# Fitting a minibinder to a glyoxalase-family protein

The target is a glyoxalase/bleomycin resistance protein/dioxygenase superfamily protein from Actinomycetes, or possibly one domain of it: MTHIGSAFLPVSDPEAAAKWYSGTFGWQVLSIEDHAAVLQTSGSAKLTLMGPKSGISAQPGLAWAPFNLIAADLDELRERLNQIGGDVGEVNGDDETCFWFTAKDSDGNTLLIADR

The starting design is a 93-residue minibinder: HKLTEEQKEKSIKILNKFSDLFKKYMVDKEDRHTLLLQMAALILNVNENKVTLEDVAQFREYVRGLIEEDPETTEEFMKEFNEVLKELEALRH

The predicted pose of the binder on its target:
């Protein structure tokens, strides 16, 4: 049986980014090191925040979302992200496909949030 | 910020081409749904002039990594995918 263990994301400062994700989504920080931080998401997958010392070639501020987040209450999450200055987009989509919006994390990486 | 009607029309046309391509090569409906949302989010950033050609190249290699096929099938997909990506790149200004 094979499944995804972690999504990887470039960040400028693993500790600062871990605090941002933990504070924003309530995820548990599993580890923080000079080169990377790891969080447990609400599901089975982890999020690994790769700093400059990790050797990751991608720069923080990805213009595309390497993963999506599923949220039951888009309006509530969108409002919370607006309050912290996450460069929050408008809600897109419809009942036939899904509703979704984008935001930015503290490093400017693209977050993709959908209701399904 | 809101897209113009012309931007919406062009974006939908491009997204439909990706949808048709993904249906041809990807069996799993949930994988296609997720990748199409990722494409939609990328297109929004393109319309806002927030995407470089290097960003597109990085995304292209990400998608190549998602396609779990033999090398010949993967290269056939990537040829068609790159053709649609050129239309996406043309949205930039």
């Amino acid at each position: 049986m094979t499944h995804i263990g972690s999504a990887f994301l470039p960040v400028s400062d693993p500790e600062a980014a871990a605090k941002w994700y933990s504070g924003t989504f309530g995820w548990q920080v599993l580890s923080i090191e000079d080169h990377a931080a790891v969080l447990q998401t609400s599901g089975s997958a982890k999020l690994t925040l790769m700093g400059p010392k990790s050797g990751i070639s991608a720069q923080p501020g990805l213009a595309w979302a390497p993963f999506n987040l599923i949220a039951a209450d888009l309006d509530e999450l969108r409002e919370r992200l607006n309050q912290i200055g996450g460069d929050v987009g408008e809600v897109n989509g419809d009942d036939e496909t899904c509703f979704w919006f984008t935001a930015k994390d503290s490093d400017g990486n693209t977050l993709l949030i959908a209701d399904r | 910020h809101k897209l113009t009607e012309e931007q919406k029309e062009k974006s939908i046309k491009i997204l439909n081409k990706f949808s048709d391509l993904f249906k041809k090569y990807m069996v799993d409906k949930e994988d296609r749904h997720t990748l199409l949302l990722q494409m939609a989010a990328l297109i929004l950033n393109v319309n806002e002039n927030k995407v470089t050609l290097e960003d597109v190249a990085q995304f292209r290699e990400y998608v190549r990594g998602l396609i779990e096929e033999d090398p010949e099938t993967t290269e056939e997909f990537m040829k068609e995918f790159n053709e649609v990506l050129k239309e996406l790149e043309a949205l930039r200004h």

The site combines strands and loops. The binder's second helix lies across the target's Trp100 and Leu112, both in strands, and reaches its loop residues Cys98 and Arg116. The third helix meets the target loop containing Ala63, Trp64 and Pro66.

All structures and binding outcomes here come from a prediction model, not from measurements. Each variant makes one swap in the current lead, the best design up to that point.

## Helix 3 and the Trp64 loop

What does Y62H, in the binder's third helix, do? Computed binding goes up sharply. Tyr62 rests against the target's Trp64 and hydrogen-bonds to the backbone of Pro66, whereas histidine packs against both residues.

Helix 2 adjusts too. The binder's Gln38 and the backbone of its Thr34 gain hydrogen bonds to target Asn68, and binder Ala41 meets target Leu112. Meanwhile, Gln38 releases the target's Ala65 backbone, and binder Asn45 releases target Lys104. The smaller ring may let the whole binder settle differently. This variant becomes the current lead.

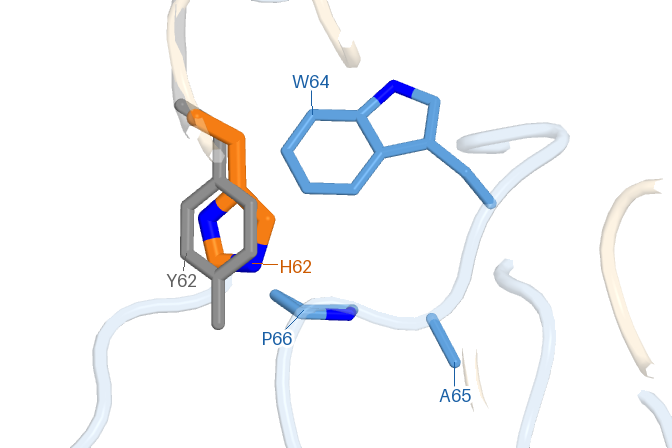
Y62H, with the old side chain in gray, the new one in orange, and the target's Trp64, Ala65 and Pro66 in blue. The close-ups each come from a single predicted structure, whose polar contacts are dashed; some don't hold up in repeat predictions, and the text doesn't count them.

How does D55W, earlier in the same helix, fare? It is a far poorer predicted binder. Asp55 sits against the target's Ala63, and with tryptophan there the model cannot place the binder reliably. The large ring may crowd the loop.

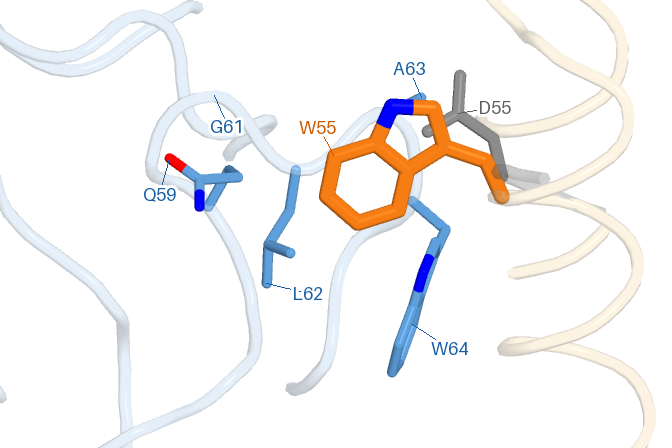
D55W beside the target's Leu62, Ala63 and Trp64.

## Helix 2 over Trp100

What happens when L44E puts a charge on helix 2? The calculation strongly disfavors it. Leu44 lies against the target's Trp100, while glutamate hydrogen-bonds to target Thr102 instead. The helix also gives up its new contacts with the target's Asn68 and Leu112, bonding to Lys104 and the Ala65 and Pro66 backbone. These polar links apparently cannot replace a nonpolar side chain on an aromatic ring.

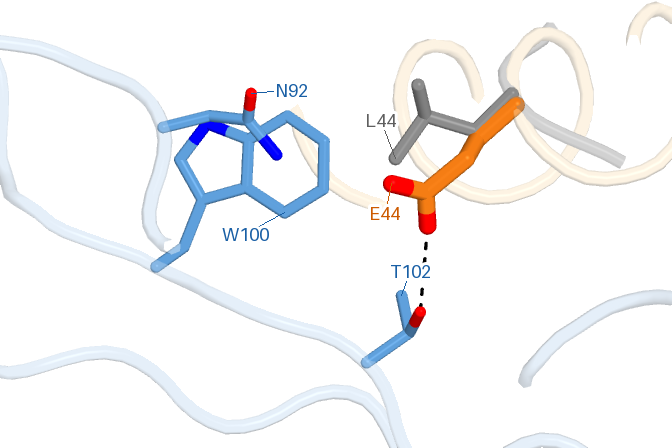
L44E with the target's Asn92, Trp100 and Thr102.

And L37W, two turns back along the helix? It is predicted to bind much more weakly. Leu37 nestles against the target's Cys98 and Trp100, but the variant has no dependable bound arrangement. Tryptophan is also hydrophobic, so its size or shape is the likely problem.

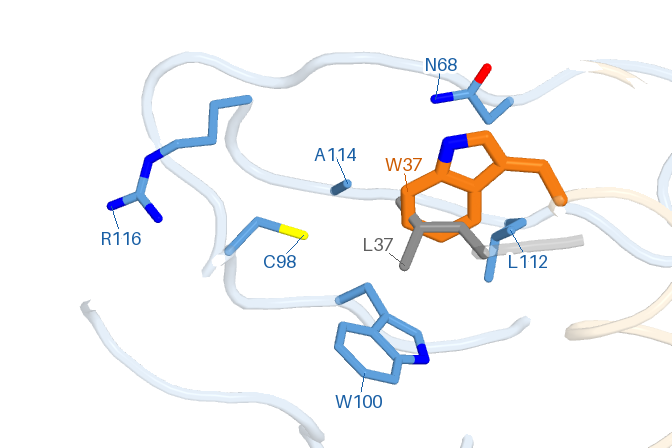
L37W among target residues including Cys98, Trp100 and Leu112.

## The binder's N-terminus

Does K2N, in the binder's opening loop, make a difference? Computed binding stays about the same. Lys2 has no lasting contact with the target, and asparagine only grazes the target's Glu90. The swap is not kept.

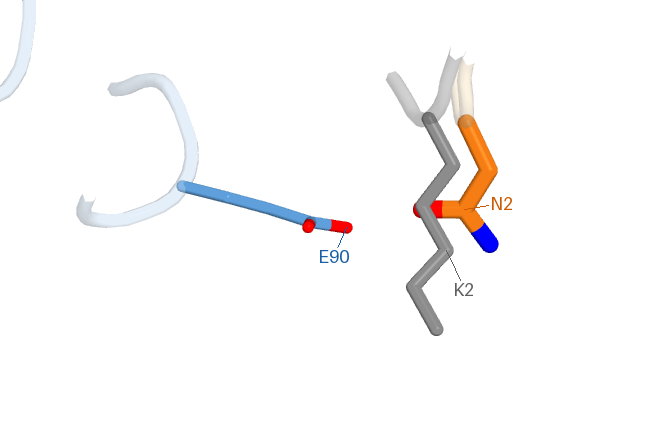
K2N and the target's Glu90.

What about a nonpolar side chain there, with K2M? The prediction is again essentially unchanged. Neither lysine nor methionine holds on to the target, which suggests that this position contributes little to the interface. The current lead keeps Lys2.

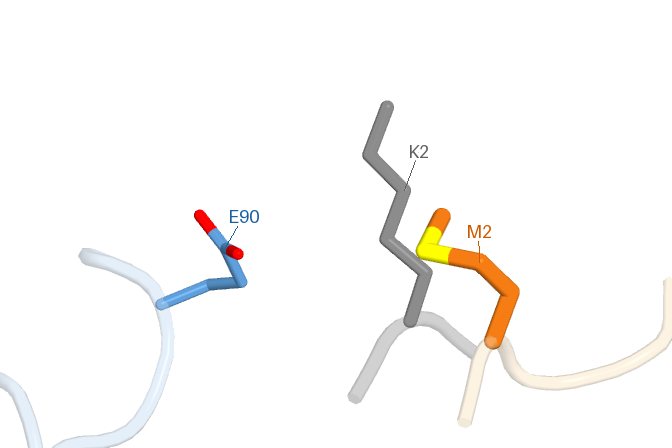
K2M, also shown with the target's Glu90.

## Along the binding face of helix 2

How does a ring do at position 44, with L44H? It is predicted to weaken binding greatly. Where leucine packs against the target's Trp100, histidine merely brushes that ring and Thr102. Binder Leu37 gains a contact with target Leu112, without making up the difference. As with glutamate, a more polar side chain seems to cover Trp100 poorly.

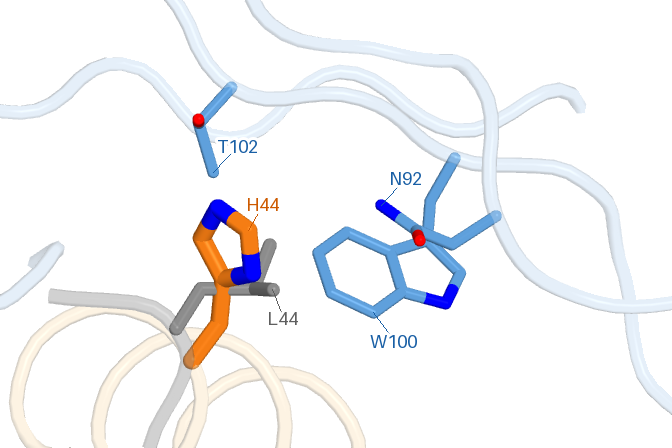
L44H near the target's Asn92, Trp100 and Thr102.

Next door, what comes of N45D? Computed binding drops steeply. Asn45 hydrogen-bonds to the target's Thr110 and the backbone of Ala63, and with aspartate the model finds no convincing placement for the binder. The two side chains are nearly the same shape, so the cost may come from putting a negative charge where it is partly shielded from water.

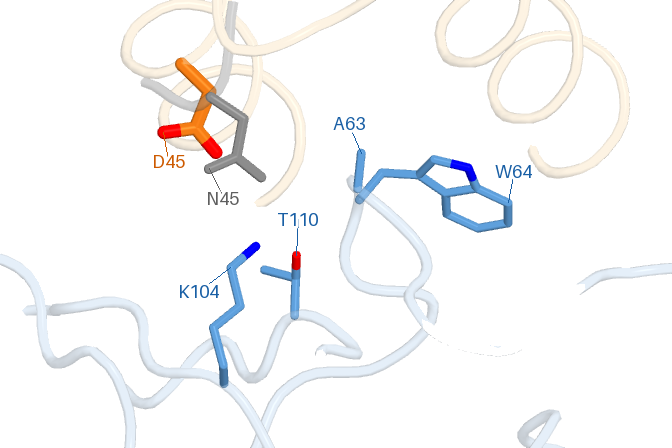
N45D with the target's Ala63, Trp64, Lys104 and Thr110.

What if L37V shortens the side chain at position 37? The variant is a much poorer predicted binder. Leucine's fit against the target's Cys98 and Trp100 gives way to an uncertain complex. Valine may not reach far enough, and branching next to the backbone also makes it less suited to a helix.

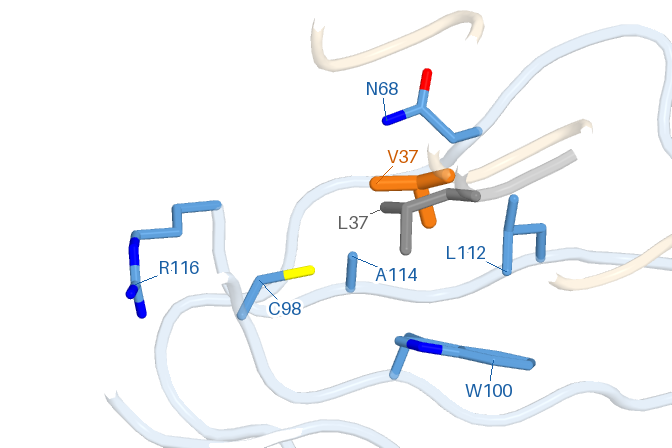
L37V with target residues including Cys98, Trp100 and Ala114.

How does an acid fare at the same spot, with L37D? It is heavily disfavored by the calculation, again with no trustworthy bound structure. A carboxylate is probably a poor partner for the target's largely nonpolar Cys98 and Trp100. Taken together, the swaps here suggest that both leucine's shape and its oily character matter.

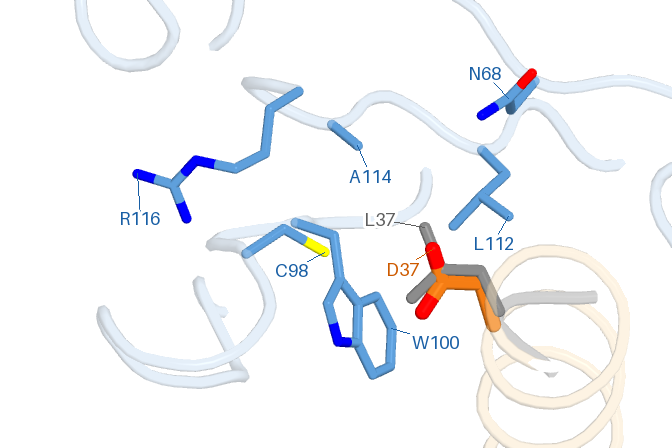
L37D with target residues including Cys98, Trp100 and Arg116.

What does H33Q do near the start of helix 2? Computed binding goes down a long way. His33 leans on the target's Cys98 and hydrogen-bonds to the backbone of Arg116, while glutamine only skims those residues and Thr97. Farther along, the helix loses contacts with target Asn68 and Leu112, though it regains a bond to Lys104. The rigid ring may help hold the whole helix in position.

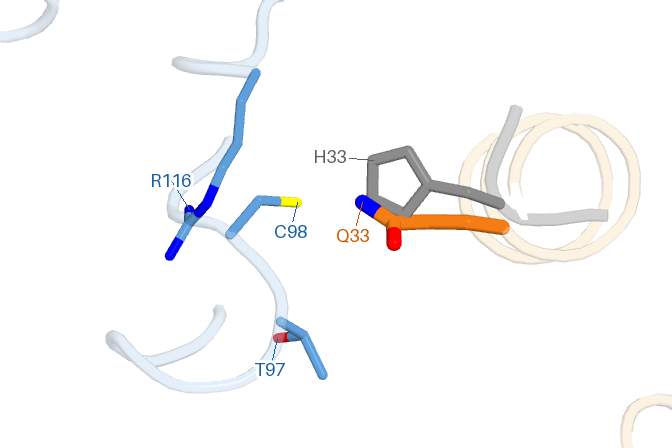
H33Q beside the target's Thr97, Cys98 and Arg116.

## The connecting loop and helix 4

What is the effect of V51N, in the loop between helices 2 and 3? The variant is predicted to bind far more weakly. Val51 makes only glancing contact with the target's Ala63, yet asparagine leaves the binder's placement in doubt. So light a contact does not explain the loss, though valine may support the binder's own fold.

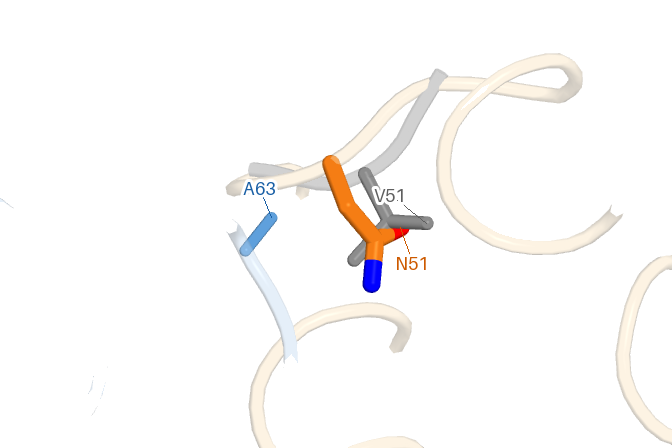
V51N and the target's Ala63.

And L88V, over in helix 4? It is predicted to strengthen binding. Neither leucine nor valine stays in touch with the target, so the contacts offer no explanation, and any effect is presumably indirect. L88V joins Y62H in the current lead.

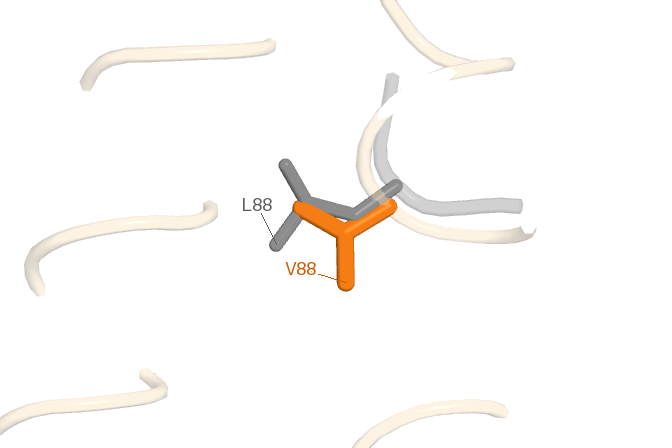
L88V, with no target residue near enough to draw.

## Helix 2 at Asn68

What follows when T34S removes a methyl group from helix 2? Computed binding holds roughly level. Thr34 hydrogen-bonds through its backbone to the target's Asn68, and serine also bonds to that residue. Binder Leu37 gains packing against Asn68, while binder Gln38 loses its contacts with target Asn68 and Leu112. These shifts may offset one another, and Thr34 stays.

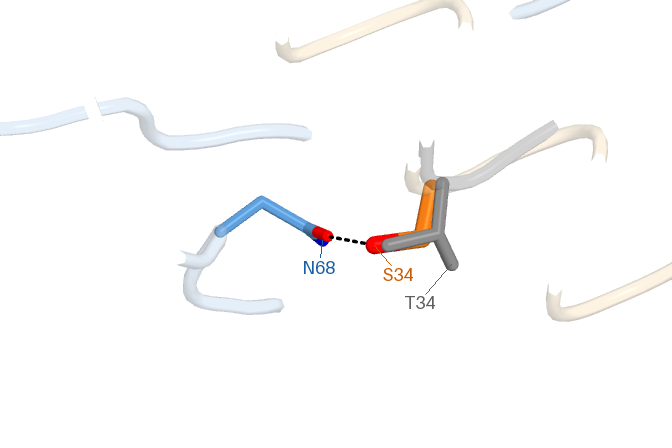
T34S next to the target's Asn68.

## The binder's C-terminus

Does A90E, near the end of helix 4, change anything? The calculation shows no real preference. Neither alanine nor glutamate engages the target consistently, so the added charge probably faces water. The swap is not carried forward.

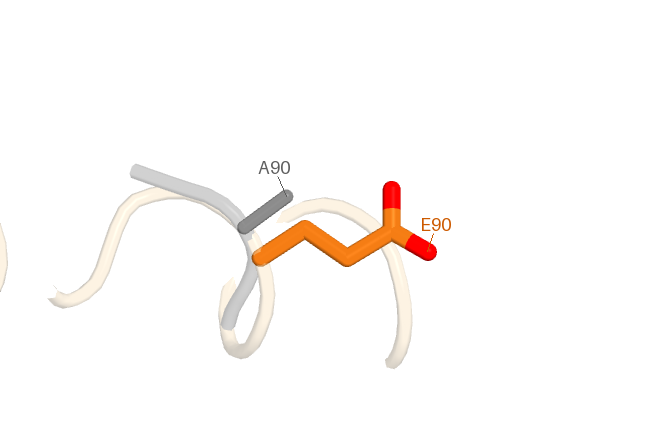
A90E, with no target residue within drawing range.

## Around Ala63 and Trp64

How does Q58I play out in helix 3? It is predicted to weaken binding substantially. In the current lead, Gln58 both packs against and hydrogen-bonds to the target's Trp64, and isoleucine keeps only the packing. Binder His33 also loses its packing against target Arg116, as does binder Gln38 against target Leu112. The hydrogen bond may set the binder's orientation in a way that nonpolar contact alone cannot.

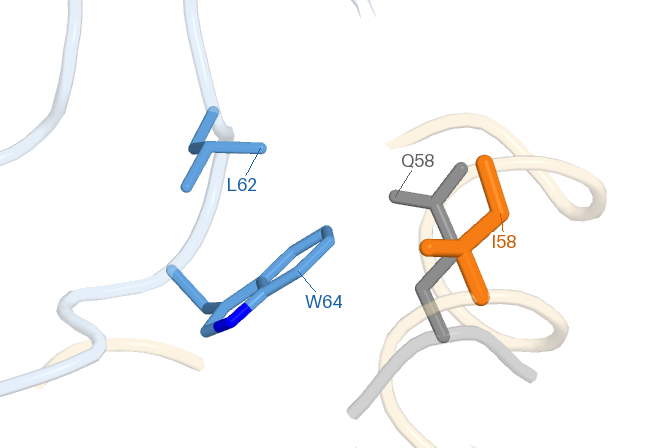
Q58I with the target's Leu62 and Trp64.

What happens when N45L makes position 45 in helix 2 nonpolar? Computed binding hardly moves. Asparagine's hydrogen bonds disappear, and leucine only lightly touches the target's Ala63, Thr102 and Thr110. The salt bridge from binder Lys50 to target Asp87 goes too.

New packing may compensate, as the binder's Leu37 and Ala41 meet the target's Leu112 and Trp100, respectively. The comparison suggests that N45D suffers more from its charge than from lost hydrogen bonds. The current lead retains Asn45.

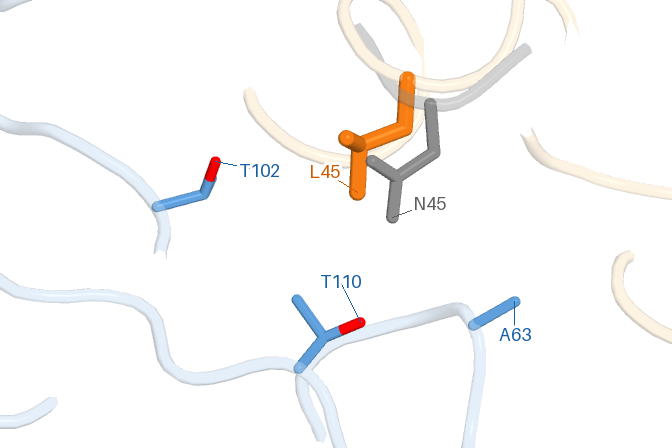
N45L near the target's Ala63, Thr102 and Thr110.

## What this target wants from a binder

The best design overall carries Y62H and L88V. It has a confidently modelled interface and is a far better predicted binder than the starting design.

Its sequence is: HKLTEEQKEKSIKILNKFSDLFKKYMVDKEDRHTLLLQMAALILNVNENKVTLEDVAQFREHVRGLIEEDPETTEEFMKEFNEVLKEVEALRH

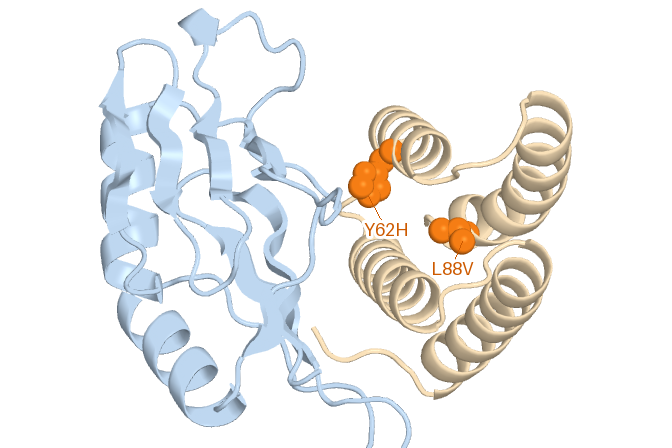
The whole final complex, with the target in pale blue, the binder in pale orange, and the binder's His62 and Val88 side chains as orange spheres.

The predictions favor a helix that lays a closely fitted nonpolar face over the target's Cys98, Trp100 and Leu112. On the binder, that means leucines at 37 and 44, accompanied by the untested Ala40 and Ala41. Histidine is preferred to glutamine at 33, beside target Cys98 and Arg116. Position 34 accepts threonine or serine, and position 45 accepts uncharged asparagine or leucine.

At the target's Trp64 loop, the calculation favors binder side chains that are polar but can still pack: a compact histidine at 62, a hydrogen-bonding glutamine at 58 and a small aspartate at 55. Valines at 51 and 88 are preferred for reasons the contacts do not reveal, while positions 2 and 90 are indifferent to the swaps tried.

The changes to avoid, by these predictions, are a larger, smaller or charged side chain at 37, polar replacements at 44 or 51, negative charge at 45, bulk at 55 and a purely nonpolar residue at 58.